# Shaping a minibinder against a mycobacterial ESAT-6-like protein

The target is an ESAT-6-like protein from Mycobacterium, one of a family of small helical proteins. Its site runs along two helical stretches and the loop between them, and meets helices 1 and 4 of a 93-residue minibinder.

Target sequence: MVVTSAENDAGGRSLQIIPERVDSLAGEIGAATAQFGNALRGVDDEVRNLLGTGWQGTPGSQFHDAFVEWHNGASKVVSGMTELVEALRTAAQSFHNADQPR

Starting binder sequence: SPERVFRKLVDVLEIQMDIMEKLGLLDADEVEEFVDGLRDGDIDSDDVREFAKKIAKERKKFGPFSFLFDPALGLLTLIIIFIDYLKENDDDD

All structures and effects on binding described here come from computation, not experiment. Each design edits the parent, the best binder so far, and its edits are carried forward only if it is predicted to bind better.

## The aromatic centre and its flanks

The first design changes leucine 9 to valine and leucine 78 to phenylalanine, and the modelled interaction gets much weaker. Binder position 9 still touches target Val43. Position 78 keeps target Phe63, Ala66 and Phe67 but loses Trp70. A rigid ring may fit among these aromatics less easily than leucine, although neither edit is tested alone.

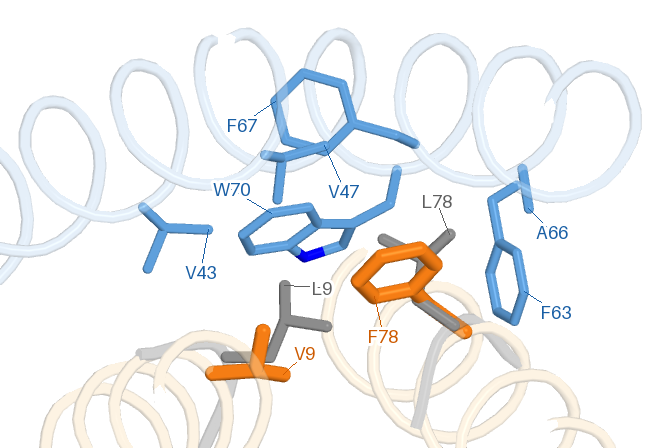
Leucine 78 to phenylalanine and leucine 9 to valine near target Val43, Phe63 and Trp70, with old side chains gray, new ones orange and target residues blue. Throughout, dashed lines are the polar contacts of just the one model drawn; a bond that most other predictions lack is treated as absent in the text.

With proline 2 to tryptophan, isoleucine 15 to methionine, glutamine 16 to valine and tyrosine 85 to tryptophan, predicted binding is far worse. The original residues meet target Leu50, Gln35, Phe36, Trp55 and Pro59. The edited binder cannot be placed reliably, so contacts cannot identify the cause.

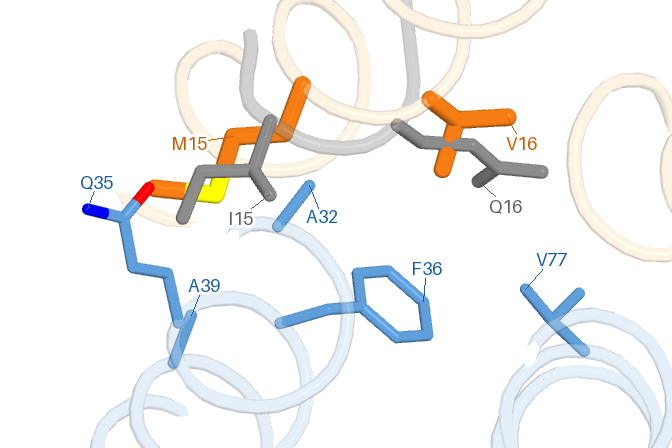
Isoleucine 15 to methionine and glutamine 16 to valine near target Gln35 and Phe36.

Changing proline 2 to valine, aspartate 18 to tyrosine, isoleucine 19 to valine and proline 71 to glutamate weakens the modelled interaction. Binder position 71 loses its backbone hydrogen bond to target Trp70 and its contact with Gly73, leaving a charge against nonpolar Val77. That may outweigh a new salt bridge from binder Lys22 to target Glu28.

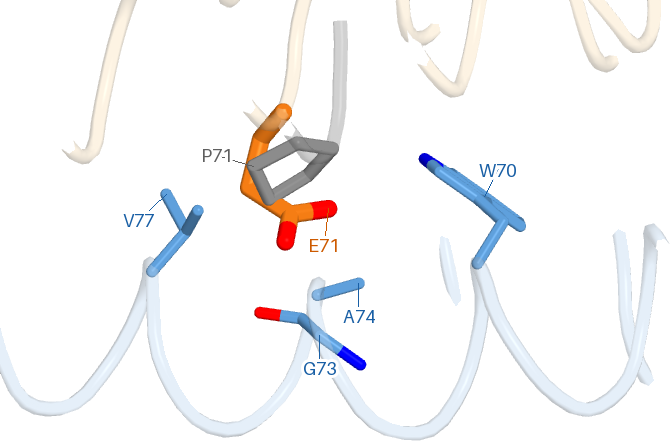
Proline 71 to glutamate near target Trp70, Gly73 and Val77.

Phenylalanine 82 to leucine with tyrosine 85 to arginine leaves predicted binding about the same. Binder Leu82 keeps target Trp55 and Phe63 but not Leu50, while binder Arg85 lies against Trp55 without the former hydrogen bond. Neither binder ring appears essential.

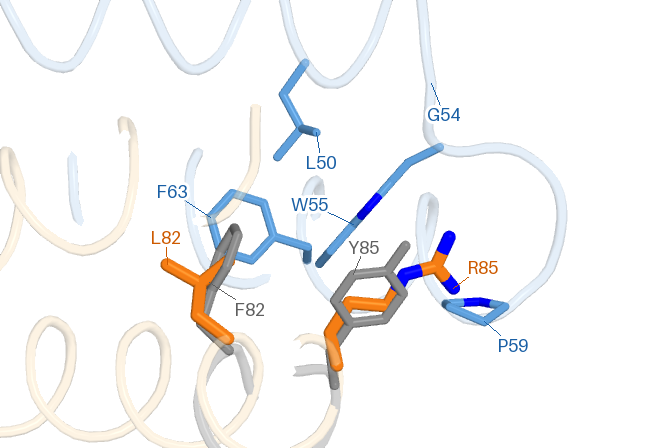
Tyrosine 85 to arginine and phenylalanine 82 to leucine near target Trp55 and Phe63.

After leucine 9 to phenylalanine and phenylalanine 67 to tyrosine, the modelled interaction is essentially unchanged. Binder Phe9 reaches beyond target Val43 to Phe63 and Phe67, and binder Tyr67 retains target Val77, Gly80 and Met81. The added aromatic contact brings no evident net benefit.

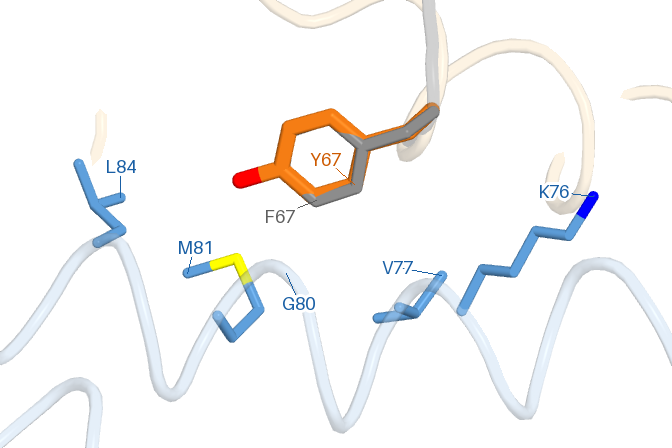
Phenylalanine 67 to tyrosine near target Val77, Gly80 and Met81.

A design combining leucine 23 to alanine, leucine 68 to alanine, leucine 75 to histidine and phenylalanine 82 to glutamine is predicted to bind far worse. The parent's side chains cover hydrophobic target residues including Ile29, Met81, Trp70 and Phe63. Shortening them or making them polar plausibly removes support along the site, but no dependable complex emerges to confirm this.

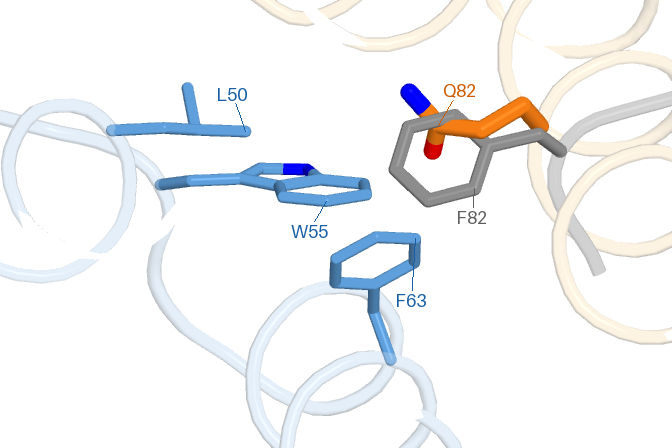
Phenylalanine 82 to glutamine near target Leu50, Trp55 and Phe63.

Leucine 68 to valine and leucine 78 to tryptophan make the modelled interaction weaker. The shorter binder Val68 only grazes target Val77 and Met81. Binder Trp78 keeps leucine's partners, but binder Val12 loses target Trp70 and binder Ile81 loses target Phe63, suggesting that the large ring displaces its neighbours.

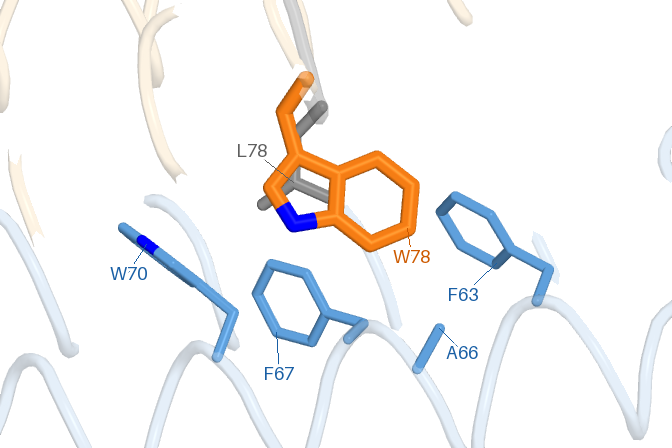
Leucine 78 to tryptophan near target Phe63, Ala66, Phe67 and Trp70.

## The target's Trp55 loop and adjoining helices

The next design changes valine 5 to leucine, proline 71 to valine, isoleucine 81 to methionine and phenylalanine 82 to leucine, and is predicted to bind better. Binder Leu5 adds target Trp55 and Phe63, binder Val71 adds packing against target Trp70 and Ala74, and binder Met81 adds target Gln62 and Ala66. Binder Leu82 again gives up target Leu50. Fuller nonpolar packing probably explains the gain, though no single edit can be credited. This design becomes the parent.

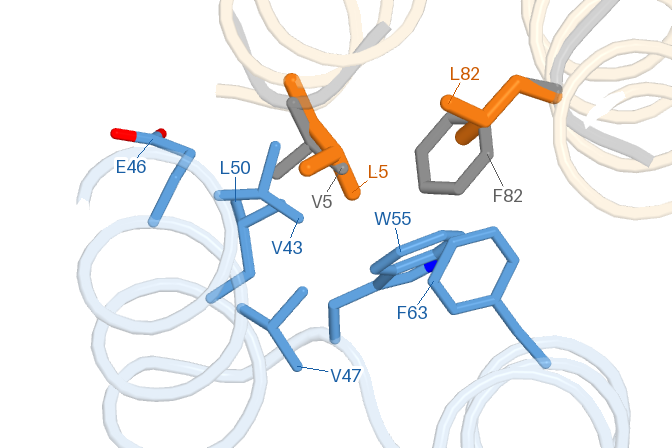
Valine 5 to leucine and phenylalanine 82 to leucine near target Leu50, Trp55 and Phe63.

Leucine 68 to isoleucine with tyrosine 85 to arginine makes little difference to predicted binding. Binder Ile68 keeps target Met81 but loses Val77. Binder Arg85 hydrogen-bonds to the backbone of target Gly54 in place of Trp55, so the loop seems to accept different partners.

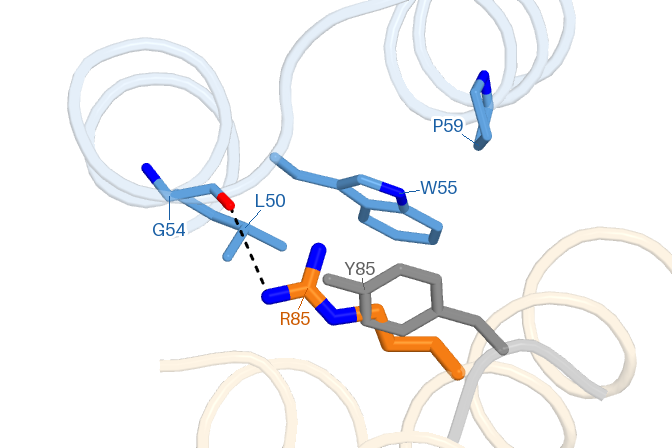
Tyrosine 85 to arginine near target Gly54 and Trp55.

With valine 12 to serine and aspartate 44 to serine, the modelled interaction holds about level. Binder Val12 sits against target Phe36, Ala39 and Trp70, whereas serine scarcely reaches the surface. Binder position 44, in a loop, has no consistent contact either way. The contacts do not explain why the lost packing is tolerated.

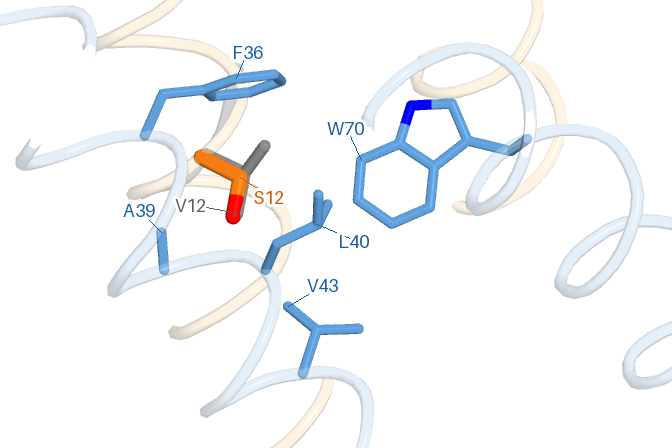
Valine 12 to serine near target Phe36, Ala39 and Trp70.

Arginine 4 to phenylalanine, leucine 9 to phenylalanine, isoleucine 19 to valine and tyrosine 85 to phenylalanine together weaken the modelled interaction greatly. Target Glu46 loses both its salt bridge with binder Arg4 and its hydrogen bond with the backbone of binder Ser1. Binder Val19 loses target Met81, and binder Phe85 loses the hydrogen bond to target Trp55. These losses apparently outweigh the wider packing of binder Phe9.

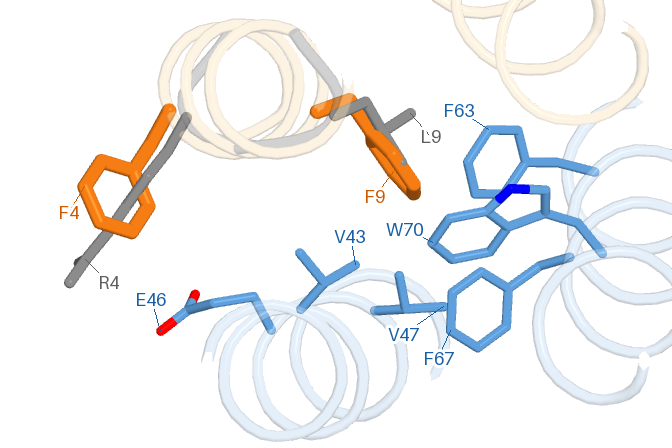
Leucine 9 to phenylalanine and arginine 4 to phenylalanine near target Val43, Glu46 and Phe67.

## From target Trp70 towards Met81 and Ile29

Changing glutamine 16 to leucine and valine 71 to asparagine makes the modelled interaction stronger. Binder Leu16 offers target Phe36 a nonpolar partner in place of an amide. Binder Asn71 keeps the backbone hydrogen bond to target Trp70 and adds hydrogen bonding to that residue, including to its main chain. Either change could supply the gain, and both pass into the new parent.

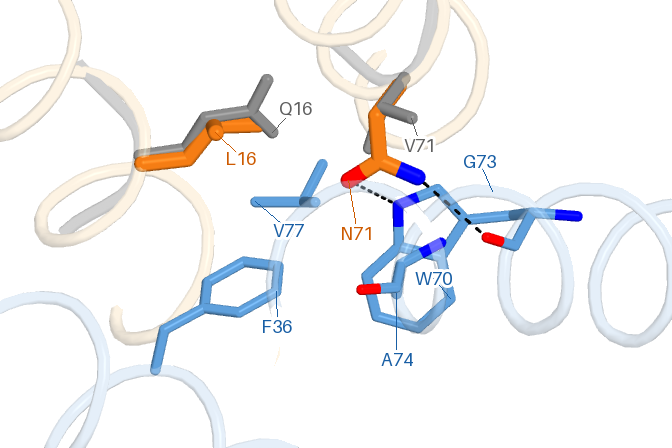
Valine 71 to asparagine and glutamine 16 to leucine near target Phe36 and Trp70.

A design with leucine 68 to glutamate and asparagine 71 to valine is predicted to bind worse. Binder Glu68 largely withdraws from target Val77 and Met81, a nonpolar patch likely to disfavour a carboxylate. Binder Val71 keeps the backbone hydrogen bond to target Trp70 but cannot replace those of the amide.

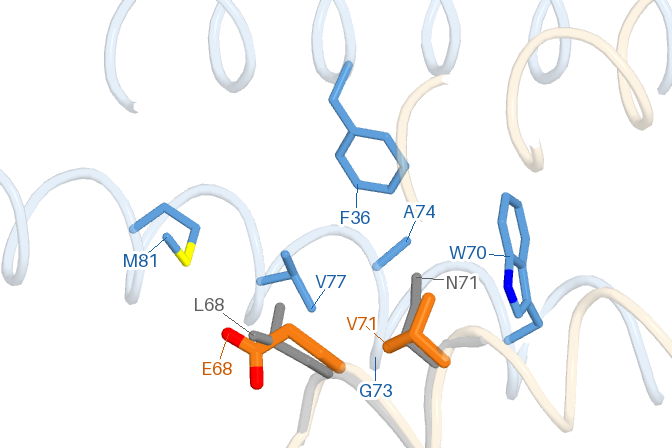
Asparagine 71 to valine and leucine 68 to glutamate near target Trp70, Val77 and Met81.

After asparagine 71 to leucine and tyrosine 85 to tryptophan, the modelled interaction gets weaker. Binder Leu71 reaches target Phe36 but forfeits the amide's hydrogen bonds, and binder Leu68 loses target Val77 and Met81. Binder Trp85 still meets target Trp55, making position 71 the likelier cause.

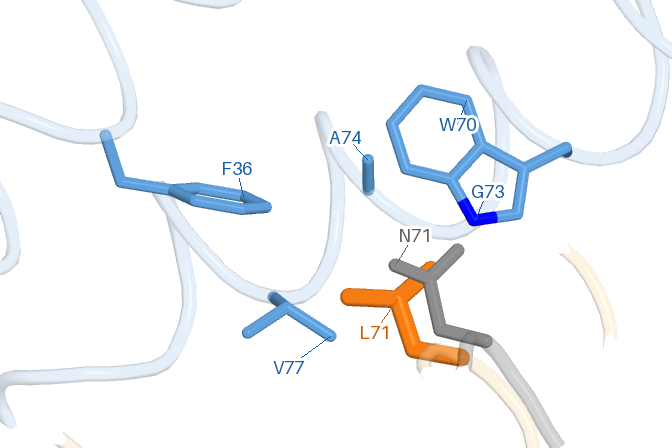
Asparagine 71 to leucine near target Phe36, Trp70 and Val77.

Isoleucine 19 to threonine, lysine 22 to arginine, leucine 23 to glutamine and tyrosine 85 to asparagine give far worse predicted binding. In the parent, the edited part of helix 1 covers target Glu28, Ile29, Ala32, Met81 and Leu84; now it makes only glancing contact. Binder Asn85 stays against target Trp55. Polar replacements at binder positions 19 and 23 probably release a largely hydrophobic patch.

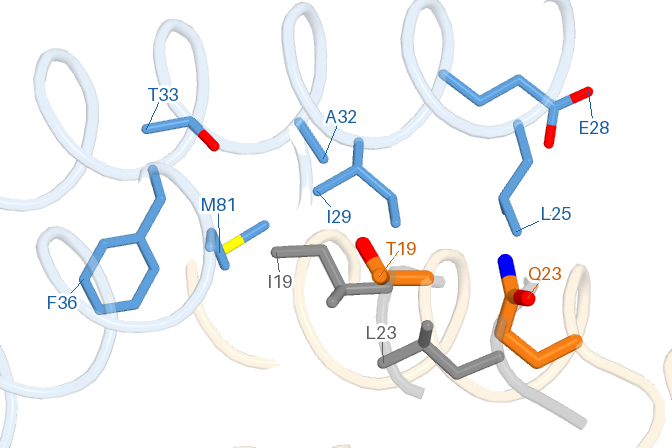
Leucine 23 to glutamine and isoleucine 19 to threonine near target Ile29, Ala32 and Met81.

## Between target Glu46 and Trp70

With arginine 4 to aspartate, lysine 8 to tyrosine, leucine 9 to isoleucine and leucine 78 to tyrosine, the modelled interaction becomes much weaker. Binder Asp4 replaces the salt bridge to target Glu46 with a nearby like charge, and binder Tyr8 loses target Gly42 and Val43. Binder Ile9 keeps target Val43, while binder Tyr78 loses target Trp70. Both repulsion and poorer packing may contribute.

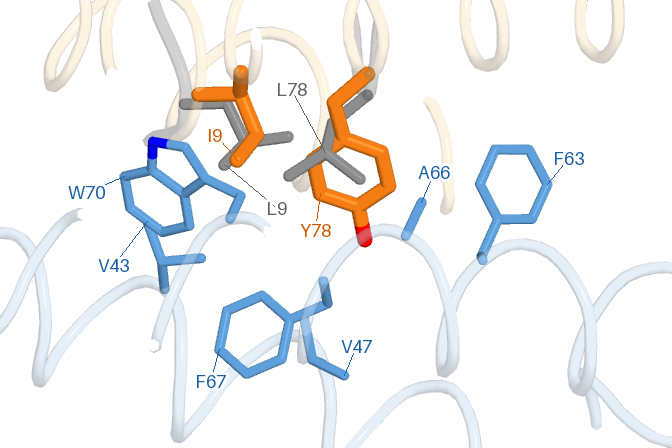
Leucine 78 to tyrosine and leucine 9 to isoleucine near target Val43, Phe63 and Trp70.

Pairing leucine 9 to tryptophan with leucine 75 to alanine worsens predicted binding. Binder Trp9 adds target Val47, Phe67 and Trp70, and binder Ala75 still touches target Trp70. The contacts offer no clear explanation, though alanine presumably covers less of that ring than leucine.

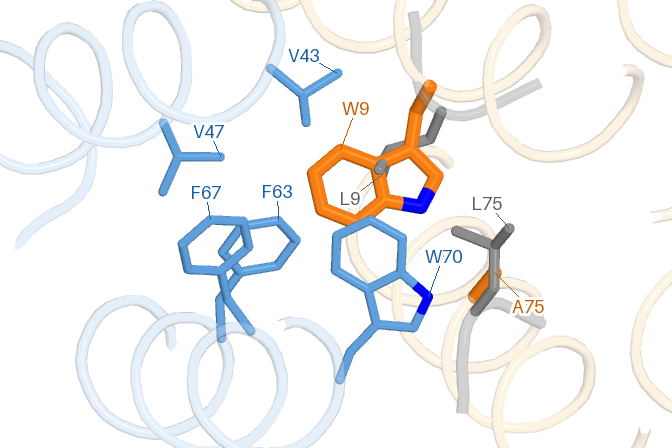
Leucine 9 to tryptophan and leucine 75 to alanine near target Val43, Phe67 and Trp70.

Leucine 5 to arginine, leucine 9 to tryptophan, phenylalanine 67 to glutamate and leucine 82 to tyrosine leave the modelled interaction about as strong. Binder Arg5 keeps only target Glu46, and binder Glu67 nearly leaves the patch around target Val77. Compensation may come from binder Trp9 reaching target Val47, Phe63 and Phe67, binder Tyr82 reaching target Leu50, and a salt bridge from binder Lys8 to target Glu46.

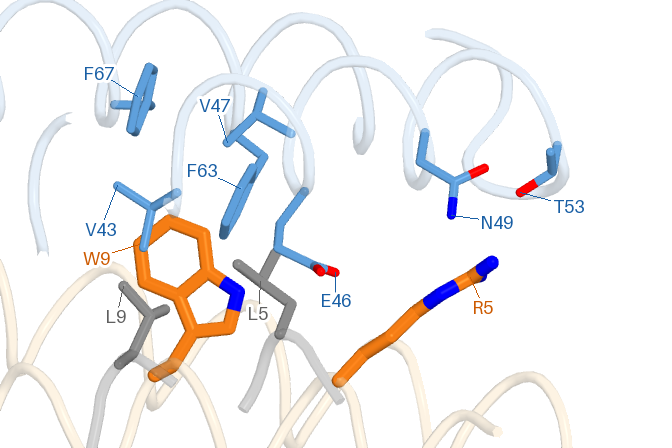
Leucine 5 to arginine and leucine 9 to tryptophan near target Glu46, Val47 and Phe63.

A design carrying asparagine 71 to isoleucine and tyrosine 85 to phenylalanine is predicted to bind worse. Binder Phe85 retains target Trp55. Binder Ile71 gains target Gly73 but, like valine and leucine, lacks the amide's hydrogen bonds to target Trp70, again suggesting that they matter.

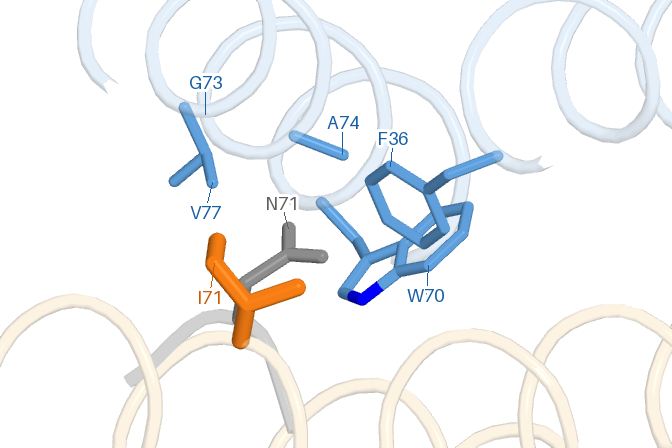
Asparagine 71 to isoleucine near target Trp70, Gly73 and Val77.

## The interface as a whole

The best design, predicted to bind better than the start, carries valine 5 to leucine, glutamine 16 to leucine, proline 71 to asparagine, isoleucine 81 to methionine and phenylalanine 82 to leucine.

Final binder sequence: SPERLFRKLVDVLEILMDIMEKLGLLDADEVEEFVDGLRDGDIDSDDVREFAKKIAKERKKFGPFSFLFDNALGLLTLIIMLIDYLKENDDDD

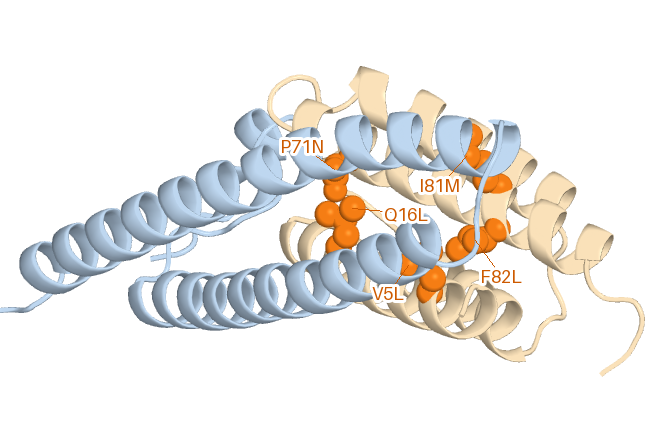
The final complex, with the target pale blue, the binder pale orange and side chains that differ from the start as orange spheres.

Because edits always come in groups, preferences at single positions remain inferences. The predictions favor a mostly aliphatic binder face: Leu5, Leu78, Met81 and Leu82 around target Phe63, Leu75 on target Trp70, Leu16 on target Phe36, and Ile19, Leu23 and Leu68 around target Met81. They also favor specific polar partners, with binder Asn71 hydrogen-bonding to target Trp70 and a positive side chain such as binder Arg4 beside target Glu46. Binder positions 12, 67, 82 and 85 accept some variation, while larger rings at position 9 add contact without a clear predicted gain.

The predictions argue against aromatic rings at binder position 78, smaller or polar residues at 19, 23, 68 and 75, replacing Asn71 with a nonpolar residue, and removing or reversing the charge at position 4.